Client: What does it take to bind a site where arginines and glutamines lie among exposed hydrophobic side chains? My target is the UPF0102 protein DEF06_01365 from Eubacteriales, and my binder is an antibody Fv.

The target sequence: MTADGRFETGRRGEAAASERYLRDGYEILERNWRWRRTGEIDLVAYHRARGILVICEVKTRRAEPLARPCEAVNFKKRRRLRTLAQIYLLQSGFQNTADVRFDVAEAILEDDGEITLHLIEDAF

The starting design: VH: EVQLVESGGGLIQPGGSLRLSCAASGFTISAVLMSWVRQAPGKGLEWVSVINIAGDTYYADSVKGRFTISRDNSKNTLYLQMSSLRAEDTAVYYCARMDSENPDYWGQGTMVTVSS VL: DIQMTQSPFTLSASVGDRVTITCRASQSIDGALNWYQQKPGKAPKLLIYAADNLESGVPSRFSGSESGTDFTLTISSLQPEDFATYYCQQIYNYSFTFGQGTKVEIK

Folding the sequences together gives this model.
Amino acid sequence: MTADGRFETGRRGEAAASERYLRDGYEILERNWRWRRTGEIDLVAYHRARGILVICEVKTRRAEPLARPCEAVNFKKRRRLRTLAQIYLLQSGFQNTADVRFDVAEAILEDDGEITLHLIEDAF
Amino acid sequence: EVQLVESGGGLIQPGGSLRLSCAASGFTISAVLMSWVRQAPGKGLEWVSVINIAGDTYYADSVKGRFTISRDNSKNTLYLQMSSLRAEDTAVYYCARMDSENPDYWGQGTMVTVSS
Amino acid sequence: DIQMTQSPFTLSASVGDRVTITCRASQSIDGALNWYQQKPGKAPKLLIYAADNLESGVPSRFSGSESGTDFTLTISSLQPEDFATYYCQQIYNYSFTFGQGTKVEIK
Repeated sequence: MTADGRFETGRRGEAAASERYLRDGYEILERNWRWRRTGEIDLVAYHRARGILVICEVKTRRAEPLARPCEAVNFKKRRRLRTLAQIYLLQSGFQNTADVRFDVAEAILEDDGEITLHLIEDAF
Repeated sequence: EVQLVESGGGLIQPGGSLRLSCAASGFTISAVLMSWVRQAPGKGLEWVSVINIAGDTYYADSVKGRFTISRDNSKNTLYLQMSSLRAEDTAVYYCARMDSENPDYWGQGTMVTVSS
Repeated sequence: DIQMTQSPFTLSASVGDRVTITCRASQSIDGALNWYQQKPGKAPKLLIYAADNLESGVPSRFSGSESGTDFTLTISSLQPEDFATYYCQQIYNYSFTFGQGTKVEIK
């Protein structure tokens, strides 16, 4: 309900995003993947049949009447995610075998406590 | 404690073959990206070869077809098999790792001299 | 292959000087660049990873920055132990290209 409540809400958002990718035929390769102190990738998902590797930023927030969440990933964060993604590709061996896509998953906590997920594919 | 110890260097004639070894301790070599880097006397650093976690191998154009990187996970050891050696392959050869949670780590190097 | 053009090749400086070394990539590398220090007879030592992150145990007088395809290593106040050769390296793809090196010499 405090910092712990926000932490639990964030984990619910990531779980909702993961479930969406699984339903869409992706496998989840990484959750909260880190490299040194450069930051973190919230999810890495892979669609084997299509050869698409997804780097997904998960944003969890409360419902708002005027909300438009695409703008939540600023230039510096996008830059850092691209750096992390490239390092992940080199270490994991996906460099030459997958097309990379950057998604934003918006997990909206509704007033009734349910999570509504909006997936923005190829967001940047 | 992380250690990388290269060995197998020496003097060889042009056209000859040599196998370098890099014995690793303190980490599992199959869990990280491992590479060979060389430095000719008085010259800069040159990337030679890499093996990734999946076991895929990549080579600099200057050594492609002549050198083979491999690892033996049971011995936690990285290898560089060098053949058709040329004078321009004369260098100190380093093994190095890059890991998602650990710093870059380099061995001390082993000297390969290719001379008639 | 991605070319890394490093400058200057040689730099003469005094203790206390601010030293700047530049590396330019032939294409965008998304900040995937390391800086190394090498002393004679020793293996290279990582200083900066991913353009601007200081490696553990490296003094805070070292810093890295980027602007587009230009990358800069700065030593804010040169110390006697900083006389060495410095290399940049792209870690963007499997060519892992190094710059030519910059030797920092005592003036």

Consultant: The binder must accommodate charge and hydrogen bonds while covering greasy surface. A target loop presents Trp35, Arg36 and Arg37, and a helix presents Arg79, Arg82, Thr83, Gln86, Leu90 and Gln91. Every structure and binding outcome here is computed, not measured. Binder residues are marked heavy or light and numbered sequentially along each chain, not by an antibody scheme. Each candidate is made from the best design so far, the reference, and compared with it.

Client: Consider heavy isoleucine 53 to leucine with light tyrosine 94 to phenylalanine. Does that raise, lower or preserve binding?

Consultant: Preserves it, by prediction, so the start remains the reference. In CDR-H2, heavy Leu53 still rests against target Gln91 and adds a hydrogen bond between their backbones. In CDR-L3, light Phe94 still covers target Leu90 and Gln95 but lacks the hydroxyl that bonds to Leu90's backbone. Hydrogen bonds to target Gln86 and Asn96 also disappear, so gains and losses may cancel.

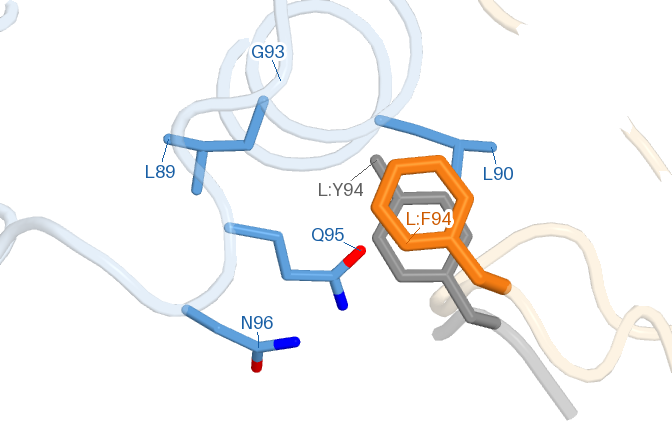
Light tyrosine 94 to phenylalanine near target Leu90 and Gln95, with the old side chain gray, the new one orange and target residues blue. Dashes in these pictures mark polar contacts in a single prediction; the text counts only contacts that most of the models share.

Client: Is the binder improved by light glycine 31 to alanine?

Consultant: It appears so in the model, and this becomes the reference. In CDR-L1, glycine only grazes target Arg79 and Thr83, whereas alanine nestles against Thr83 and hydrogen-bonds to it through its own backbone, a bond that light Asp30 gives up. The methyl group plausibly fills a small gap and steadies the loop.

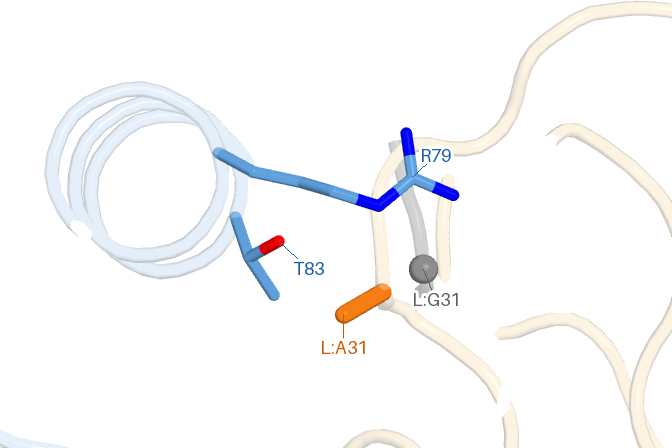
Light glycine 31 to alanine, beside target Arg79 and Thr83.

Client: What's the effect of light asparagine 93 to phenylalanine?

Consultant: Neutral, as predicted, and the swap is left behind. This CDR-L3 asparagine skims target Leu90 and Gln95, and the much larger ring still only skims Leu90. The extra hydrophobic surface seems to find little to cover.

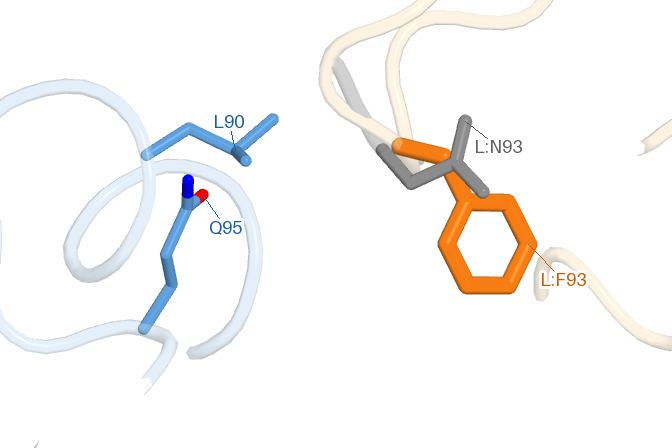
Light asparagine 93 to phenylalanine, near target Leu90 and Gln95.

Client: If light aspartate 30 to asparagine were built, would it beat the reference?

Consultant: Probably not; it is predicted to fall short. The CDR-L1 aspartate lies against target Thr83, with its backbone bonded to target Arg79. Asparagine moves that bond to Thr83 and leans on target Arg82, while light Ala31 loses its hold on Thr83. A negative charge likely helps position this loop beside the arginines.

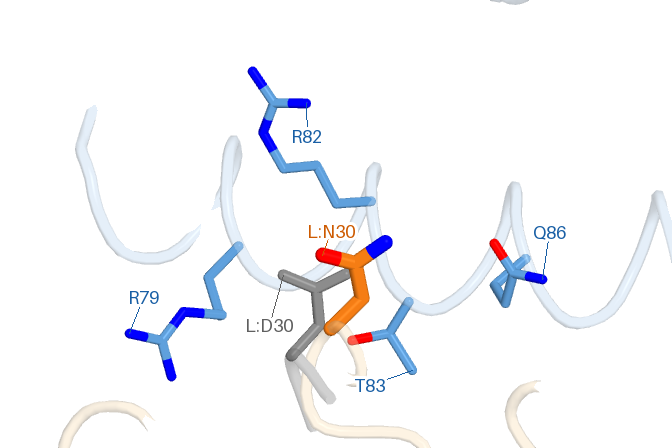
Light aspartate 30 to asparagine, with target Arg79, Arg82 and Thr83.

Client: Would you keep light tyrosine 92 to arginine or drop it?

Consultant: Drop it; predicted binding suffers. Both CDR-L3 residues lie against target Gln86, tyrosine hydrogen-bonding through its backbone and arginine through its side chain. The contacts don't explain the decline, though added positive charge near an arginine-rich helix might.

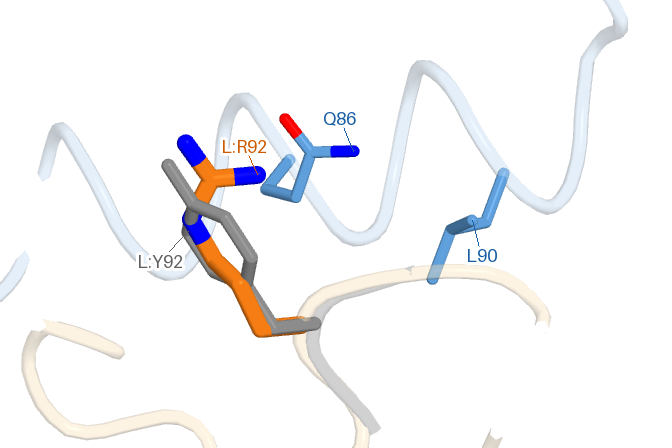
Light tyrosine 92 to arginine, beside target Gln86 and Leu90.

Client: What's your best estimate: does heavy serine 100 to asparagine strengthen, weaken or preserve binding?

Consultant: Strengthens it, by this prediction, making it the new reference. Both residues pair their CDR-H3 backbone with that of target Arg36, but asparagine also reaches target Trp35. An amide against that broad ring may outweigh the contacts lost elsewhere with target Ile87 and Gln91.

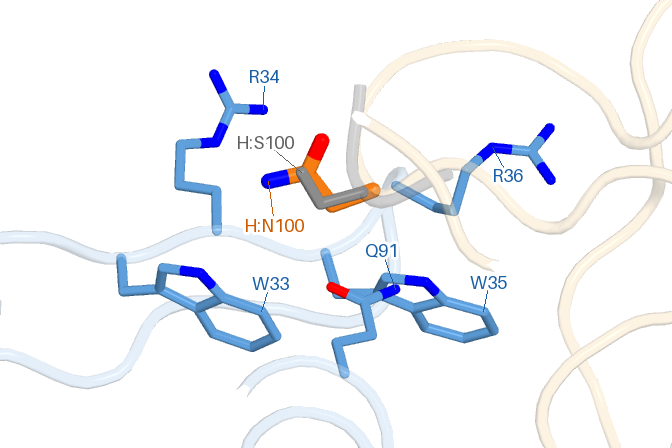
Heavy serine 100 to asparagine, with target Trp35, Arg36 and Gln91.

Client: Consider heavy asparagine 100 to glycine with light tyrosine 94 to leucine. Does that raise, lower or preserve binding?

Consultant: Lowers it sharply, the model says. No reliable bound arrangement emerges, so the new contacts are unknown. Glycine removes the side chain that meets target Trp35, and leucine replaces the ring covering target Leu90 and Gln95. Either or both could be responsible.

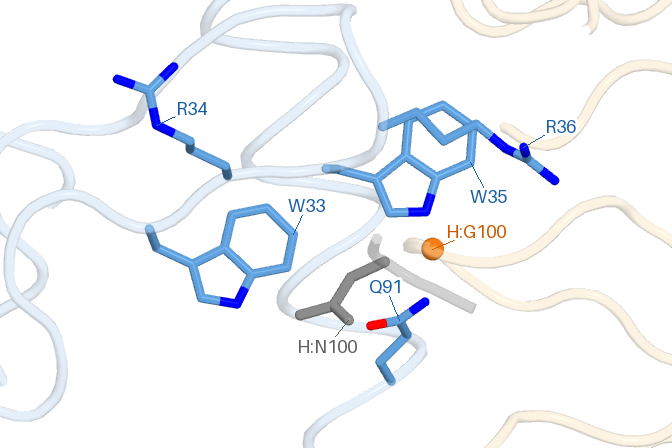
Heavy asparagine 100 to glycine, near target Trp35 and Arg36.

Client: Is the binder improved by heavy leucine 33 to proline with heavy asparagine 100 to threonine?

Consultant: It appears not; predicted binding worsens greatly, and the model cannot place the binder with confidence. Heavy Leu33 only brushes target Leu90 and Gln91, but proline could distort CDR-H1. Threonine, branched close to the backbone, may fit target Trp35 less well than asparagine does. This candidate cannot separate those explanations.

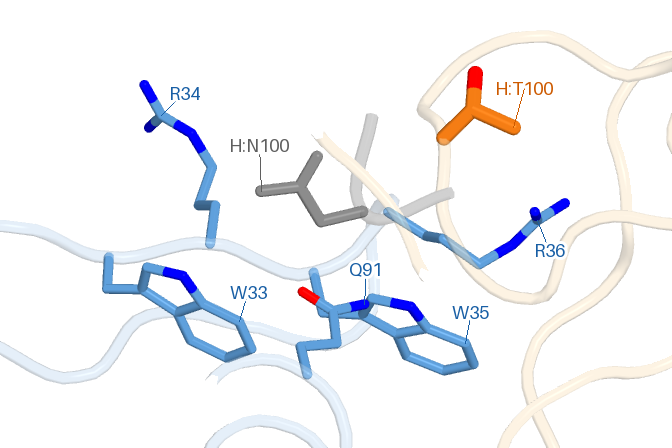
Heavy asparagine 100 to threonine, near target Trp35 and Arg36.

Client: What's the effect of light isoleucine 91 to valine with light tyrosine 94 to histidine?

Consultant: Negative, and strongly so in the prediction. Light Ile91 touches target Trp35 in the reference, while the shorter valine merely grazes target Leu90. Histidine keeps contact with target Gln95 but loses tyrosine's packing and hydrogen bond at Leu90. Together the swaps seem to loosen CDR-L3 from both hydrophobic residues.

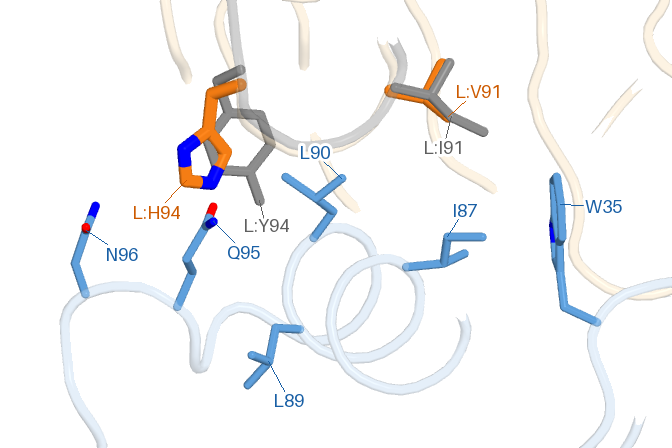
Light tyrosine 94 to histidine and isoleucine 91 to valine, with target Trp35, Leu90 and Gln95.

Client: Would a candidate with heavy isoleucine 53 to methionine and heavy aspartate 104 to glutamate beat the reference?

Consultant: Most likely, yes, by prediction, and both swaps enter the reference. Methionine stays against target Gln91, though without the backbone hydrogen bond that isoleucine has by this stage. In CDR-H3, either acid makes only glancing contact with target Arg36. The contacts don't account for the gain, and neither swap can take the credit alone.

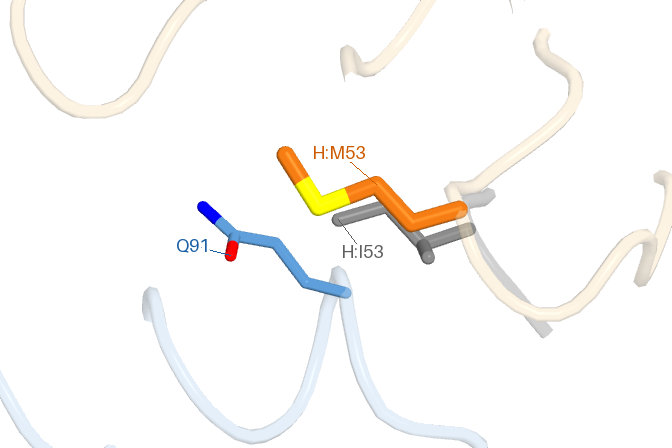
Heavy isoleucine 53 to methionine, beside target Gln91.

Client: Would you keep or drop light alanine 32 to valine with light phenylalanine 96 to tryptophan?

Consultant: Either way; predicted binding hardly shifts, so the reference stands. In CDR-L1, alanine scarcely reaches target Thr83, while valine presses on both Thr83 and Gln86, although light Ala31 loses its Thr83 contacts. In CDR-L3, tryptophan gives up phenylalanine's close fit with target Leu90. These changes may offset each other.

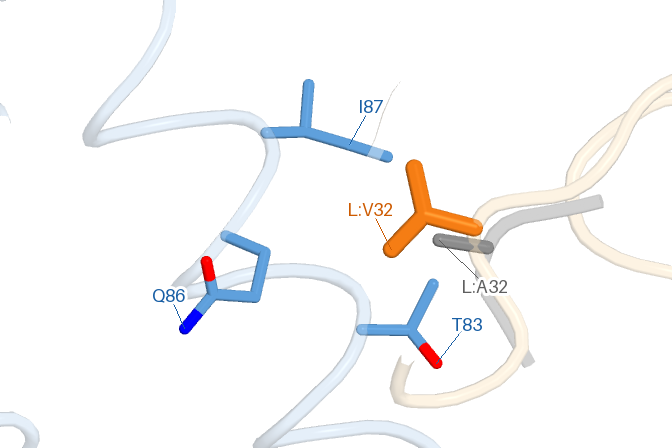
Light alanine 32 to valine, with target Thr83, Gln86 and Ile87.

Client: Your best estimate for light phenylalanine 96 to tryptophan alone: does it strengthen, weaken or preserve binding?

Consultant: Weakens it, by this computed estimate. Snug contact with target Leu90 again becomes marginal, perhaps because the bigger ring cannot sit the same way. Since the previous pair comes out even, light Val32 probably compensates there.

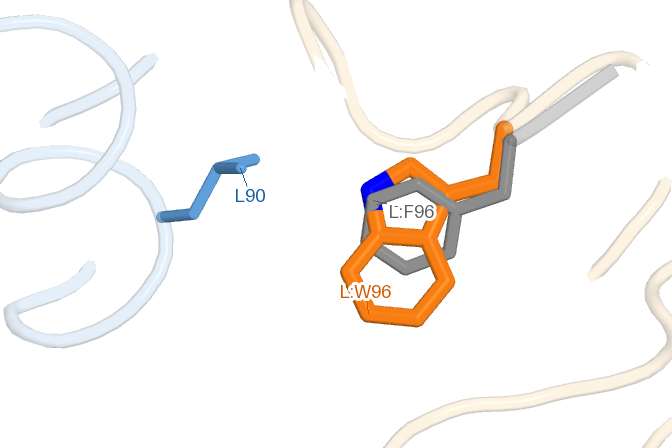
Light phenylalanine 96 to tryptophan, beside target Leu90.

Client: Consider heavy aspartate 99 to tyrosine with light alanine 31 to aspartate. Does binding rise, fall or hold?

Consultant: It falls steeply in the prediction, with no trustworthy placement of the binder. Heavy Asp99 in CDR-H3 only skirts target Trp35 and Arg36, where tyrosine might crowd the loop. Light Asp31 would put a charge where a methyl group meets target Thr83, and burying charge is costly. Both explanations are inferences.

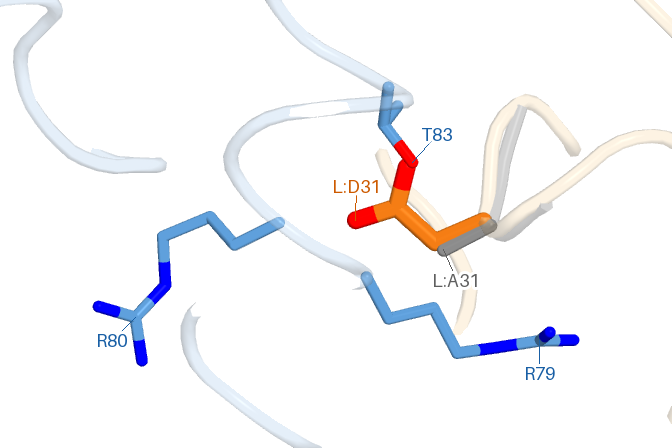
Light alanine 31 to aspartate, laid onto the earlier design's pose, with target Arg79, Arg80 and Thr83.

Client: Is the binder improved by light alanine 32 to glutamine?

Consultant: It appears not; modelled binding is far worse, and no convincing complex forms. Alanine makes little contact with target Thr83, but that need not mean spare room. Valine is tolerated here in a paired swap, so glutamine's length or polarity is the likelier problem.

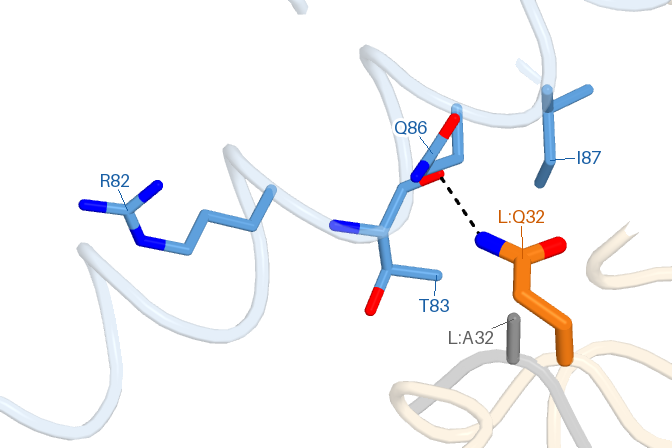
Light alanine 32 to glutamine, near target Thr83, Gln86 and Ile87.

Client: And the effect of light tyrosine 94 to phenylalanine alone?

Consultant: Neutral, by prediction, so tyrosine stays. Phenylalanine loses the hydrogen bond to target Leu90's backbone but still covers Leu90 and Gln95. The ring seems to matter more than the hydroxyl.

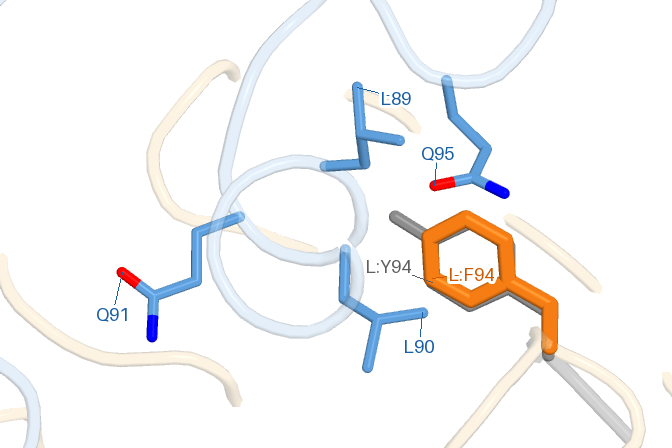
Light tyrosine 94 to phenylalanine, with target Leu90, Gln91 and Gln95.

Client: Which design comes out best overall?

Consultant: The one carrying light glycine 31 to alanine, heavy serine 100 to asparagine, heavy isoleucine 53 to methionine and heavy aspartate 104 to glutamate. It is predicted to bind far better than the start, with moderate confidence in the modelled interface.

Its sequence: VH: EVQLVESGGGLIQPGGSLRLSCAASGFTISAVLMSWVRQAPGKGLEWVSVINMAGDTYYADSVKGRFTISRDNSKNTLYLQMSSLRAEDTAVYYCARMDNENPEYWGQGTMVTVSS VL: DIQMTQSPFTLSASVGDRVTITCRASQSIDAALNWYQQKPGKAPKLLIYAADNLESGVPSRFSGSESGTDFTLTISSLQPEDFATYYCQQIYNYSFTFGQGTKVEIK

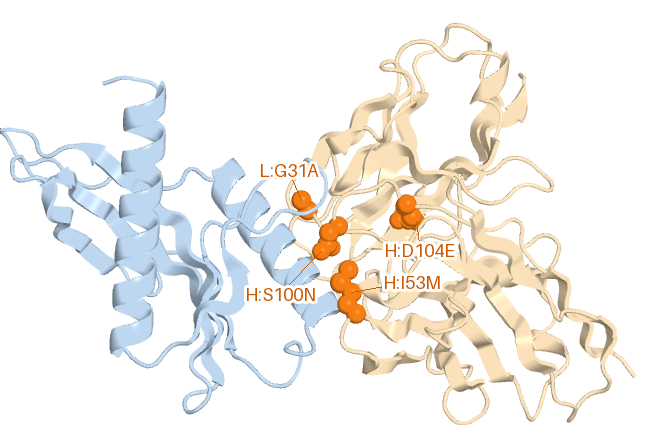
The whole final complex, with the target pale blue, the binder pale orange and side chains that differ from the start as orange spheres.

Client: So what does this target want from a binder?

Consultant: At the target loop, the predictions favor covering Trp35, with asparagine preferred over serine at heavy 100. Heavy Met98 and light Tyr49 also meet that ring, while light Glu55 and Glu66 form salt bridges with target Arg36 and Arg79 respectively, though no swap tests those positions.

Along the helix, they favor an acid at light 30 near the arginines, alanine at light 31 against target Thr83, and a compact nonpolar residue at light 32. Tyrosine suits light 92 beside target Gln86. Target Leu90 is best covered by tyrosine or phenylalanine at light 94 and phenylalanine at light 96. Heavy Met53, against target Gln91, and heavy Glu104 are supported only as a pair.

The predictions argue against asparagine at light 30, glutamine at light 32, arginine at light 92 and tryptophan alone at light 96. On the weaker evidence of paired swaps, they also discourage charging light 31 or giving up the side chains that cover target Trp35 and Leu90.